# Mutating a nanobody against the beak and feather disease virus Rep protein

The target was the endonuclease domain of the replication-associated protein (Rep) of beak and feather disease virus.

Target sequence: GSGCRRWCFTLNNPTDGEIEFVRSLGPDEFYYAIVGREKGEQGTPHLQGYFHFKNKKRLSALKKLLPRAHFERAKGSDADNEKYCSKEGDVILTLGIV

Starting nanobody, numbered sequentially rather than by an antibody scheme: QVQLVESGGGMVQPGGSLRLSCAASGFTFSKYLMSWVRRAPGKGPEWVSSITQDAELILYADSVKGRFTISRDNAKNTLYLQMNSLKPEDTALYYCAKLDFSTPPGRIDWGQGTQVTVSS

Here is the predicted structure of the unmutated complex.
């Protein structure tokens, strides 16, 4: 099946376990990654993330990693997504450089 | 009942190698994301590596990049960690972990751990 190297995701109401797992990710599979903590319009906490993998990954692989996250293929550059995922200032993961 | 039994730890000199194994039982091993986690003396848990059910996605902590290789054999219900170029800072109790984040608050099952000691 088709895959993609660049993914955006959201994860609503992240648990402490999910947050700590995300914090623990290392750079080996990524050219770049950034995840920020944000709040939605209703004050609902969520993670806003961007993964740029070195190799194509299918959605099914990402859902095995973070099953409650909503993933979409990314449209902007690494720099666009850095700005977007860091817009609320609470960044919990940064791997690689733009 | 979930059982995870780690083995293969020991004492090695810097630069040495060890291969850790984790025998899994009491659940369908092939359906779960598996991880290695270590705990050094006086420190909290540190995630080392994760591998998805079909090994399509493999992730490593920066501190072990290029030196450690995670793998799994779903037919044998076994998780592995090949550790090369070992350093004193790799000294820790190494745990096999079964992760299930599909429902809040999530569930992590741990083994008893296997001790790795790297010293001259």
């Amino acid at each position: 099946g088709s895959g993609c190297r660049r993914w955006c995701f959201t994860l609503n109401n992240p648990t402490d376990g999910e947050i700590e797992f995300v914090r623990s990710l290392g750079p080996d599979e990524f050219y770049y990654a950034i995840v920020g903590r944000e709040k939605g319009e209703q004050g609902t906490p969520h993670l806003q993330g961007y993964f740029h993998f070195k190799n194509k990954k299918r959605l099914s692989a990402l859902k095995k990693l973070l099953p409650r996250a909503h993933f979409e293929r990314a449209k902007g550059s690494d720099a666009d997504n850095e700005k977007y995922c860091s817009k609320e200032g609470d960044v919990i993961l940064t791997l690689g450089i733009v | 009942q979930v059982q995870l039994v780690e083995s293969g730890g020991g004492m090695v000199q810097p630069g040495g190698s060890l291969r850790l194994s984790c025998a899994a039982s009491g659940f369908t091993f092939s359906k779960y994301l598996m991880s290695w986690v270590r705990r050094a003396p006086g420190k909290g848990p540190e995630w080392v590596s994760s591998i998805t059910q079909d090994a399509e996605l493999i992730l490593y902590a920066d501190s072990v990049k290029g030196r450690f290789t995670i793998s799994r054999d779903n037919a044998k219900n076994t998780l592995y960690l090949q550790m090369n170029s070992l350093k004193p800072e790799d000294t820790a109790l190494y745990y096999c972990a079964k992760l299930d984040f599909s429902t809040p608050p999530g569930r992590i099952d741990w083994g008893q751990g296997t001790q790795v000691t790297v010293s001259s």

All structures and mutation effects described here came from computation, and none was measured in the lab.

## 1. Ile58→Lys

The nanobody's Ile58, in CDR2, had no assignable contacts, because the starting design could not be placed reliably on the target. Lysine was predicted to leave binding about the same, and the starting sequence remained the working design. Lys58 hydrogen-bonded to target Glu29 through its backbone, an interaction that did not require a charged side chain.

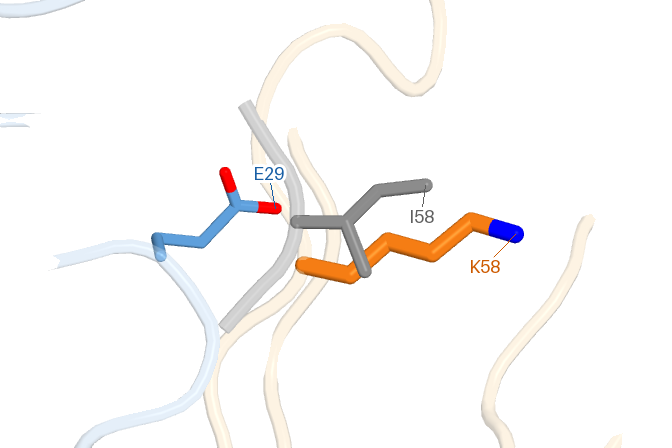
Ile58→Lys beside target Glu29, with the old side chain in gray, the new one in orange and the target in blue. Only one of the repeated predictions is pictured each time, with dashes for its possible hydrogen bonds; the text goes by what most predictions agree on, which may be fewer bonds.

## 2. Glu56→Ile

Glu56, also in CDR2, likewise had no established partner. Replacing its acid with a branched hydrocarbon was predicted to diminish binding, so glutamate stayed. The variant's placement was uncertain too. Losing the charge may have mattered, but no contacts could confirm that.

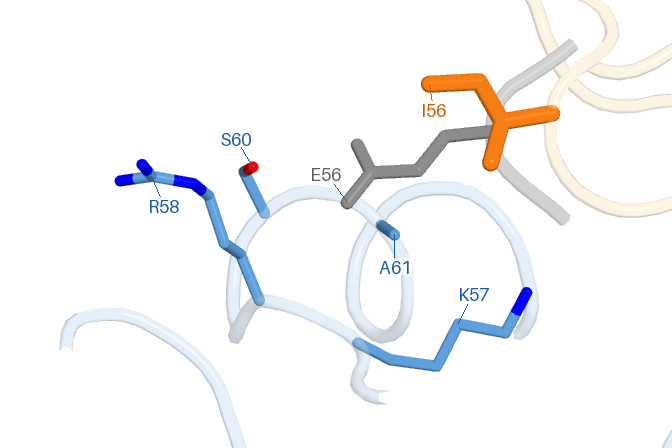
Glu56→Ile with target Lys57, Arg58, Ser60 and Ala61.

## 3. Pro104→Ser

What Pro104 in CDR3 touched was unknown. The prediction for serine was diminished binding, and the mutation was dropped. No dependable binding mode emerged with this small polar residue, leaving the decline without a structural explanation.

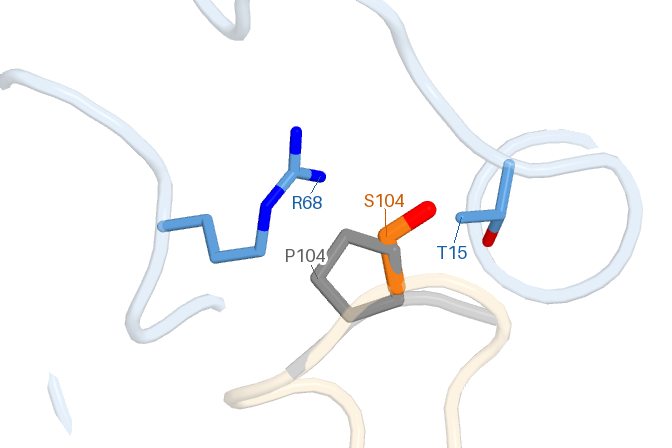
Pro104→Ser with target Thr15 and Arg68.

## 4. Glu56→Asn

This variant exchanged the nanobody's Glu56, still without defined contacts, for a shorter, neutral amide. It was predicted to diminish binding and was not kept. The complex remained unresolved, but since both a polar and a hydrophobic replacement had fared worse, the negative charge seemed the likely asset.

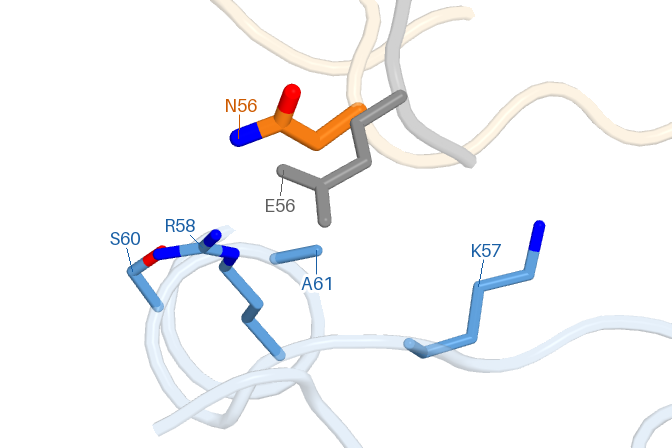
Glu56→Asn with target Lys57, Arg58, Ser60 and Ala61.

## 5. Ile58→Asn

CDR2's Ile58, whose partners were undetermined, became asparagine. Predicted binding hardly moved, and the working design kept isoleucine. This variant had no trustworthy orientation on the target either. Together with the lysine result, it suggested that the side chain here mattered little in the starting design.

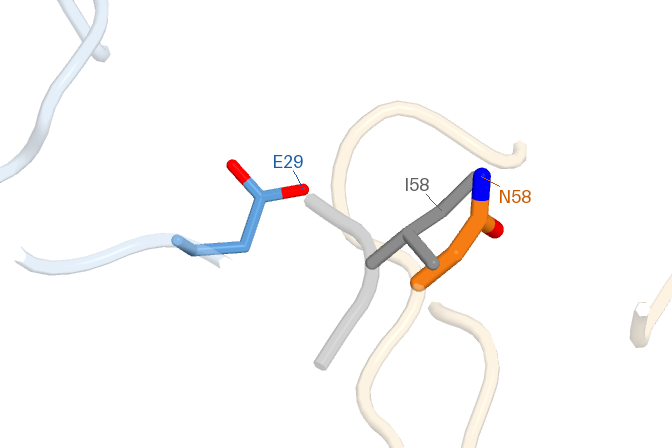
Ile58→Asn with target Glu29.

## 6. Thr52→Gln

Thr52, another CDR2 residue with no reliable contacts, gave way to the longer glutamine. The mutation was predicted to diminish binding and was set aside. The model again could not settle on an interface, so a preference for a compact residue here was only a guess.

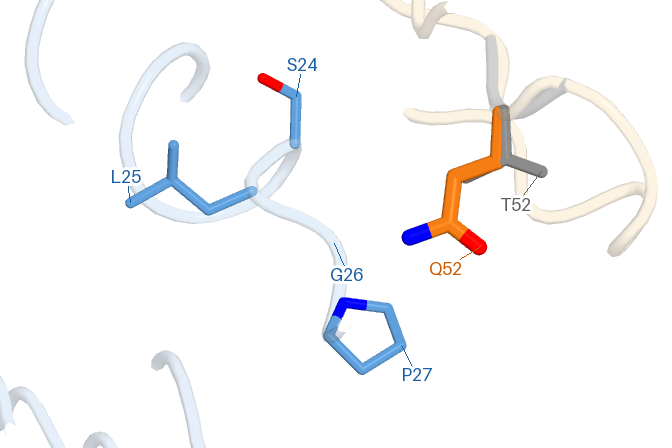
Thr52→Gln with target Ser24, Leu25, Gly26 and Pro27, showing the old binder superimposed on the new pose.

## 7. Pro104→Tyr

Pro104 in CDR3, with no known partner, was replaced by a large aromatic residue. Tyrosine was predicted to boost binding, and this variant became the working design.

The nanobody now had a defined position, with Tyr104 lying against target Asn13, Thr15 and Arg68. Tyrosine suits such polar surfaces, combining a broad ring with a hydroxyl. Serine had also removed the proline without helping, so the gain probably came from the ring rather than from loosening the loop.

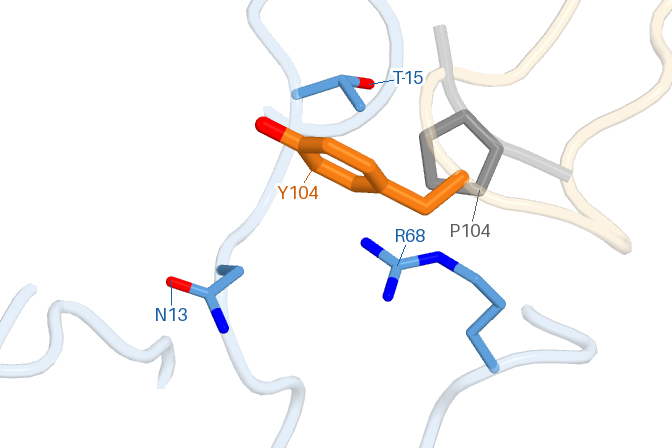
Pro104→Tyr with target Asn13, Thr15 and Arg68.

## 8. Ser50→Phe

In the new working design, Ser50 of CDR2 rested against target Phe21. Phenylalanine in its place was predicted to diminish binding, so serine was retained. The variant lost its well-defined placement. Aromatic rings often pair favorably, but a space that fitted serine may have been too tight for a second ring.

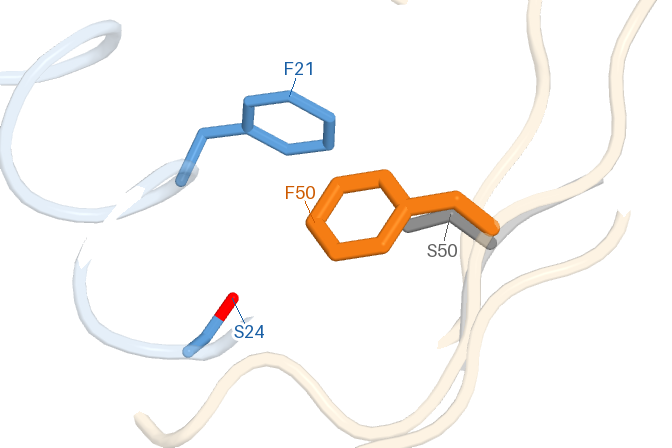
Ser50→Phe with target Phe21 and Ser24.

## 9. Thr103→Pro

Thr103 in CDR3 only grazed target Arg68. Proline was predicted to diminish binding sharply and was rejected. No reliable complex remained. So light a contact could hardly explain the loss. More likely, proline's restricted backbone and missing amide hydrogen distorted the loop right beside the nanobody's Tyr104.

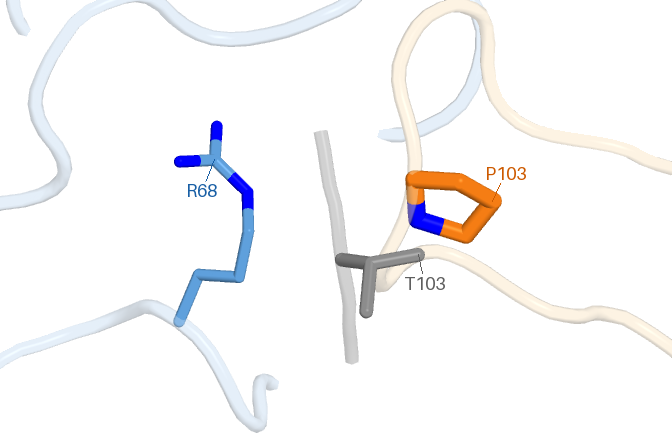
Thr103→Pro with target Arg68.

## 10. Glu56→Asp

CDR2's Glu56 now sat against target Ala61. Shortening it by one methylene group was predicted to boost binding slightly, and Asp56 joined Tyr104 in the working design. Aspartate kept the Ala61 contact and added a salt bridge to target Lys64. The shorter side chain apparently held the same charge in a somewhat better spot.

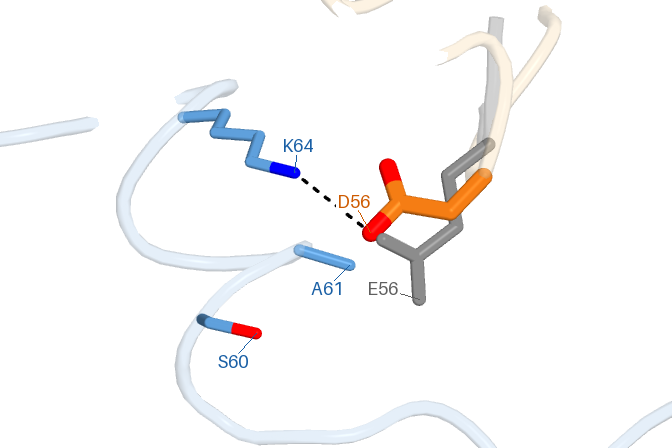
Glu56→Asp with target Ser60, Ala61 and Lys64.

## 11. Gly106→Ser

Gly106 in CDR3 made no consistent contact with the target. With serine, binding was predicted to be essentially unchanged, so glycine stayed.

Ser106 touched target Thr15 and hydrogen-bonded to it. In the framework, Trp47 picked up target Glu20, while nanobody Lys65 met target Pro27 and no longer lay near the like-charged target Lys54. These changes looked favorable, and the contacts did not explain why they brought no net benefit.

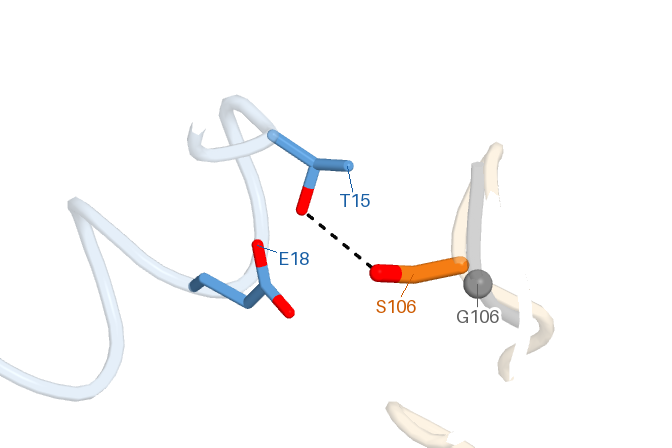
Gly106→Ser with target Thr15 and Glu18.

## 12. Asp56→Met

The nanobody's Asp56 contacted target Ala61 and paired with target Lys64. Methionine was predicted to diminish binding greatly, and aspartate was kept. The variant could not be positioned with confidence. A flexible, nonpolar side chain cannot form a salt bridge, so the result fitted the earlier signs that this position needed an acid.

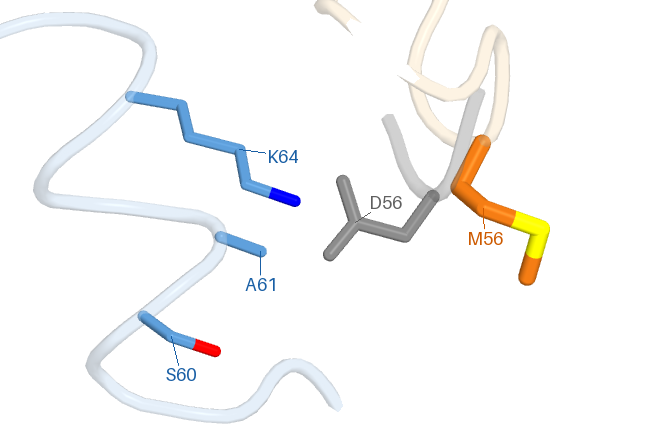
Asp56→Met with target Ser60, Ala61 and Lys64.

## 13. Leu33→Tyr

Leu33 in CDR1 leaned on target Phe21. The change to tyrosine was predicted to diminish binding and was not carried forward.

Tyr33 lay against target Lys64 and Leu65 instead, hydrogen-bonding to the latter's backbone. Nanobody Trp47, Thr52 and Leu57 gained contacts with target Leu25, Leu65 and Ala61, respectively, and nanobody Lys65 was no longer close to target Lys54. However, nanobody Asp56 lost target Ala61, and nanobody Leu99 lost target Phe21. The reduced packing, particularly around Phe21, may have outweighed the gains.

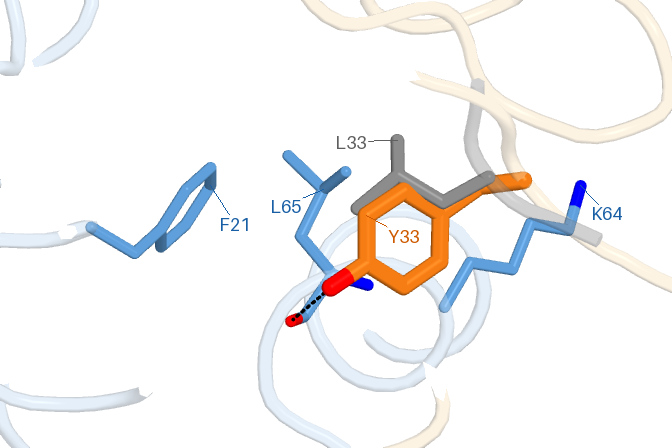
Leu33→Tyr with target Phe21, Lys64 and Leu65.

## 14. Leu33→Phe

The same CDR1 leucine, in contact with target Phe21, was next changed to phenylalanine. Predicted binding stayed about level, and the working design kept leucine.

Phe33 moved onto target Leu65, and nanobody Trp47, Thr52 and Leu57 made the same gains as with tyrosine. Nanobody Leu57 lost target Glu29, and nanobody Lys65 left target Asp28 and Lys54. This time the nanobody's Asp56 and Leu99 kept their contacts, suggesting that a ring was tolerable and that tyrosine's penalty came from accommodating its hydroxyl.

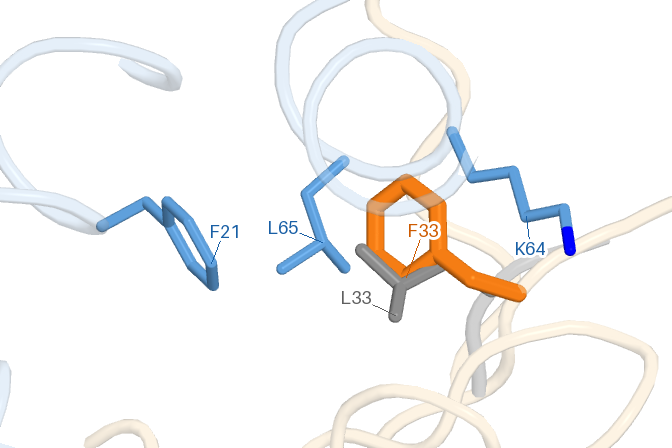
Leu33→Phe with target Phe21, Lys64 and Leu65.

## 15. Asp56→Leu

Leucine replaced the CDR2 aspartate that touched target Ala61 and formed a salt bridge with Lys64. Strongly diminished binding was predicted, so Asp56 remained. The model offered no credible arrangement for this variant. Leucine roughly resembles aspartate in shape but has no charge, which again pointed to the carboxylate as the important feature.

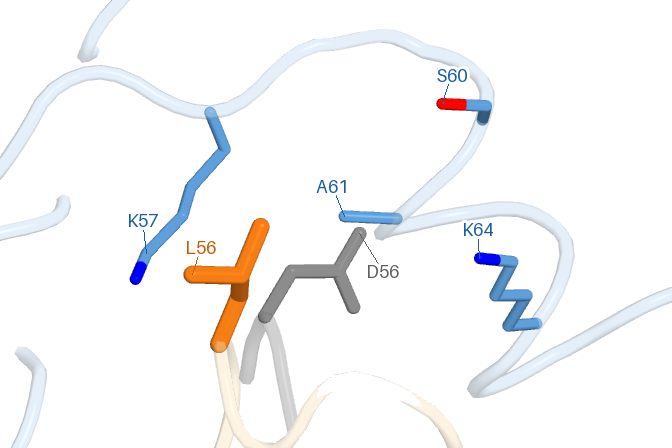
Asp56→Leu with target Lys57, Ser60, Ala61 and Lys64.

## 16. Leu57→Tyr

Leu57 in CDR2 nestled among target Glu29, Lys57 and Leu65. Tyrosine was predicted to diminish binding severely and was discarded. The interface was no longer well defined. Plausibly, the larger, rigid ring and its polar tip could not fit the space that leucine occupied.

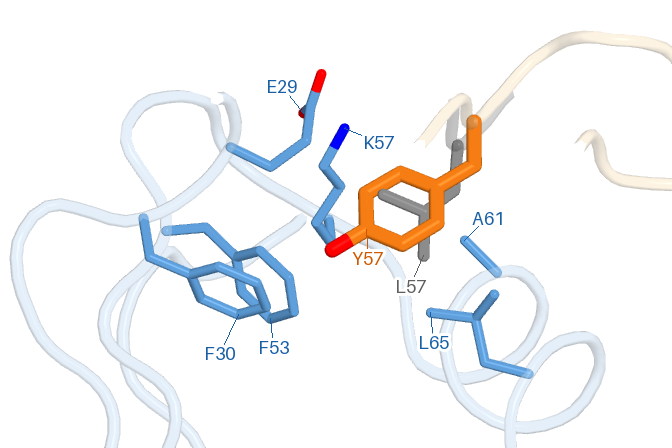
Leu57→Tyr with target Glu29, Phe30, Phe53, Lys57, Ala61 and Leu65.

## 17. Gln53→Asp

Gln53 in CDR2 lay against target Lys64. Aspartate was predicted to boost binding greatly, and it entered the working design alongside Asp56 and Tyr104.

Asp53 kept that contact and added a salt bridge to Lys64. Its neighbors changed partners: nanobody Asp54 and Asp56 gave up their bridges to Lys64, and Asp54 gained one with target Arg58. Nanobody Thr52 shifted from target Lys64 to Ala61, and framework Trp47 reached target Leu25. The benefit probably reflected this whole rearrangement, which spread the loop's acids across the basic patch instead of crowding them on one lysine.

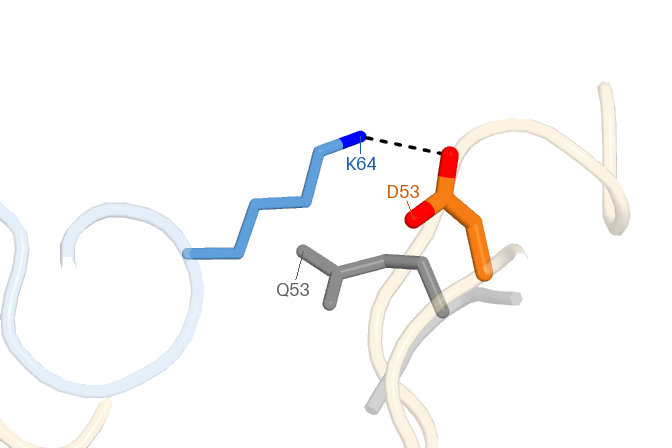
Gln53→Asp with target Lys64.

## 18. Leu57→Ile

The nanobody's Leu57 was now surrounded by target Phe53, Lys57, Ala61, Leu62 and Leu65. Its isomer isoleucine was predicted to diminish binding by a large margin, so leucine stayed.

Ile57 lost touch with target Phe53 and Leu62 while keeping the others. Nanobody Thr52 and Asp54 returned to target Lys64, leaving Ala61 and Arg58. Nanobody Asp56 gained a salt bridge to target Lys57 but lost its hydrogen bond to the Arg58 backbone. Branching closer to the backbone likely kept isoleucine from reaching as deeply into the pocket, unsettling the surrounding loop.

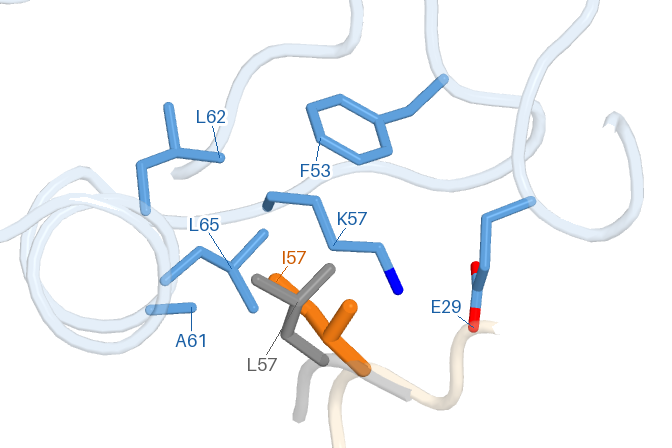
Leu57→Ile with target Glu29, Phe53, Lys57, Ala61, Leu62 and Leu65.

## The final design and what this target wants

The best design carried Gln53→Asp + Glu56→Asp + Pro104→Tyr. Together, these mutations were predicted to boost binding far beyond the start, with a confidently modelled interface.

Final sequence: QVQLVESGGGMVQPGGSLRLSCAASGFTFSKYLMSWVRRAPGKGPEWVSSITDDADLILYADSVKGRFTISRDNAKNTLYLQMNSLKPEDTALYYCAKLDFSTYPGRIDWGQGTQVTVSS

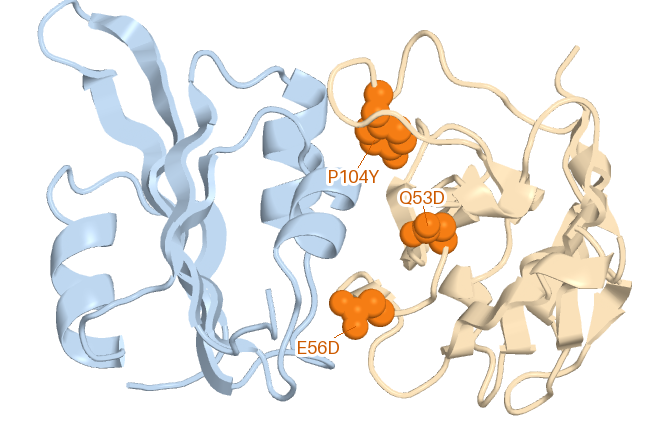
The whole final complex, with the target in pale blue, the nanobody in pale orange and the side chains that differ from the start as orange spheres.

The predictions favored an acidic CDR2 with a closely fitted hydrophobic anchor. Nanobody Asp53 paired with target Lys64, Asp54 and Asp56 paired with target Arg58, and Leu57 filled the pocket lined by target Phe53, Leu62 and Leu65.

Hydrophobic packing extended across the modelled interface. Nanobody Leu33, Leu59 and Phe101 met target Leu65, while Trp47 and Phe101 covered target Phe21. The backbones of framework Tyr60, Asp62 and Gly66 hydrogen-bonded along the target's Ser24 to Asp28 stretch, and those of CDR3's Phe101 and Ser102 reached target Glu18 and Thr15. Of these nanobody residues, only Leu33 was varied. Tyrosine was favored at nanobody position 104, although it was not among the final contacts, so its lasting role was uncertain.

On the nanobody, the predictions argued against an uncharged residue at 56, tyrosine or even isoleucine at 57, and proline at 103. They also disfavored the larger residues tried at 50 and 52, tyrosine at 33 and serine at 104. Overall, they favored short acids facing the target's basic patch and hydrophobic side chains shaped to fit the surface beside it.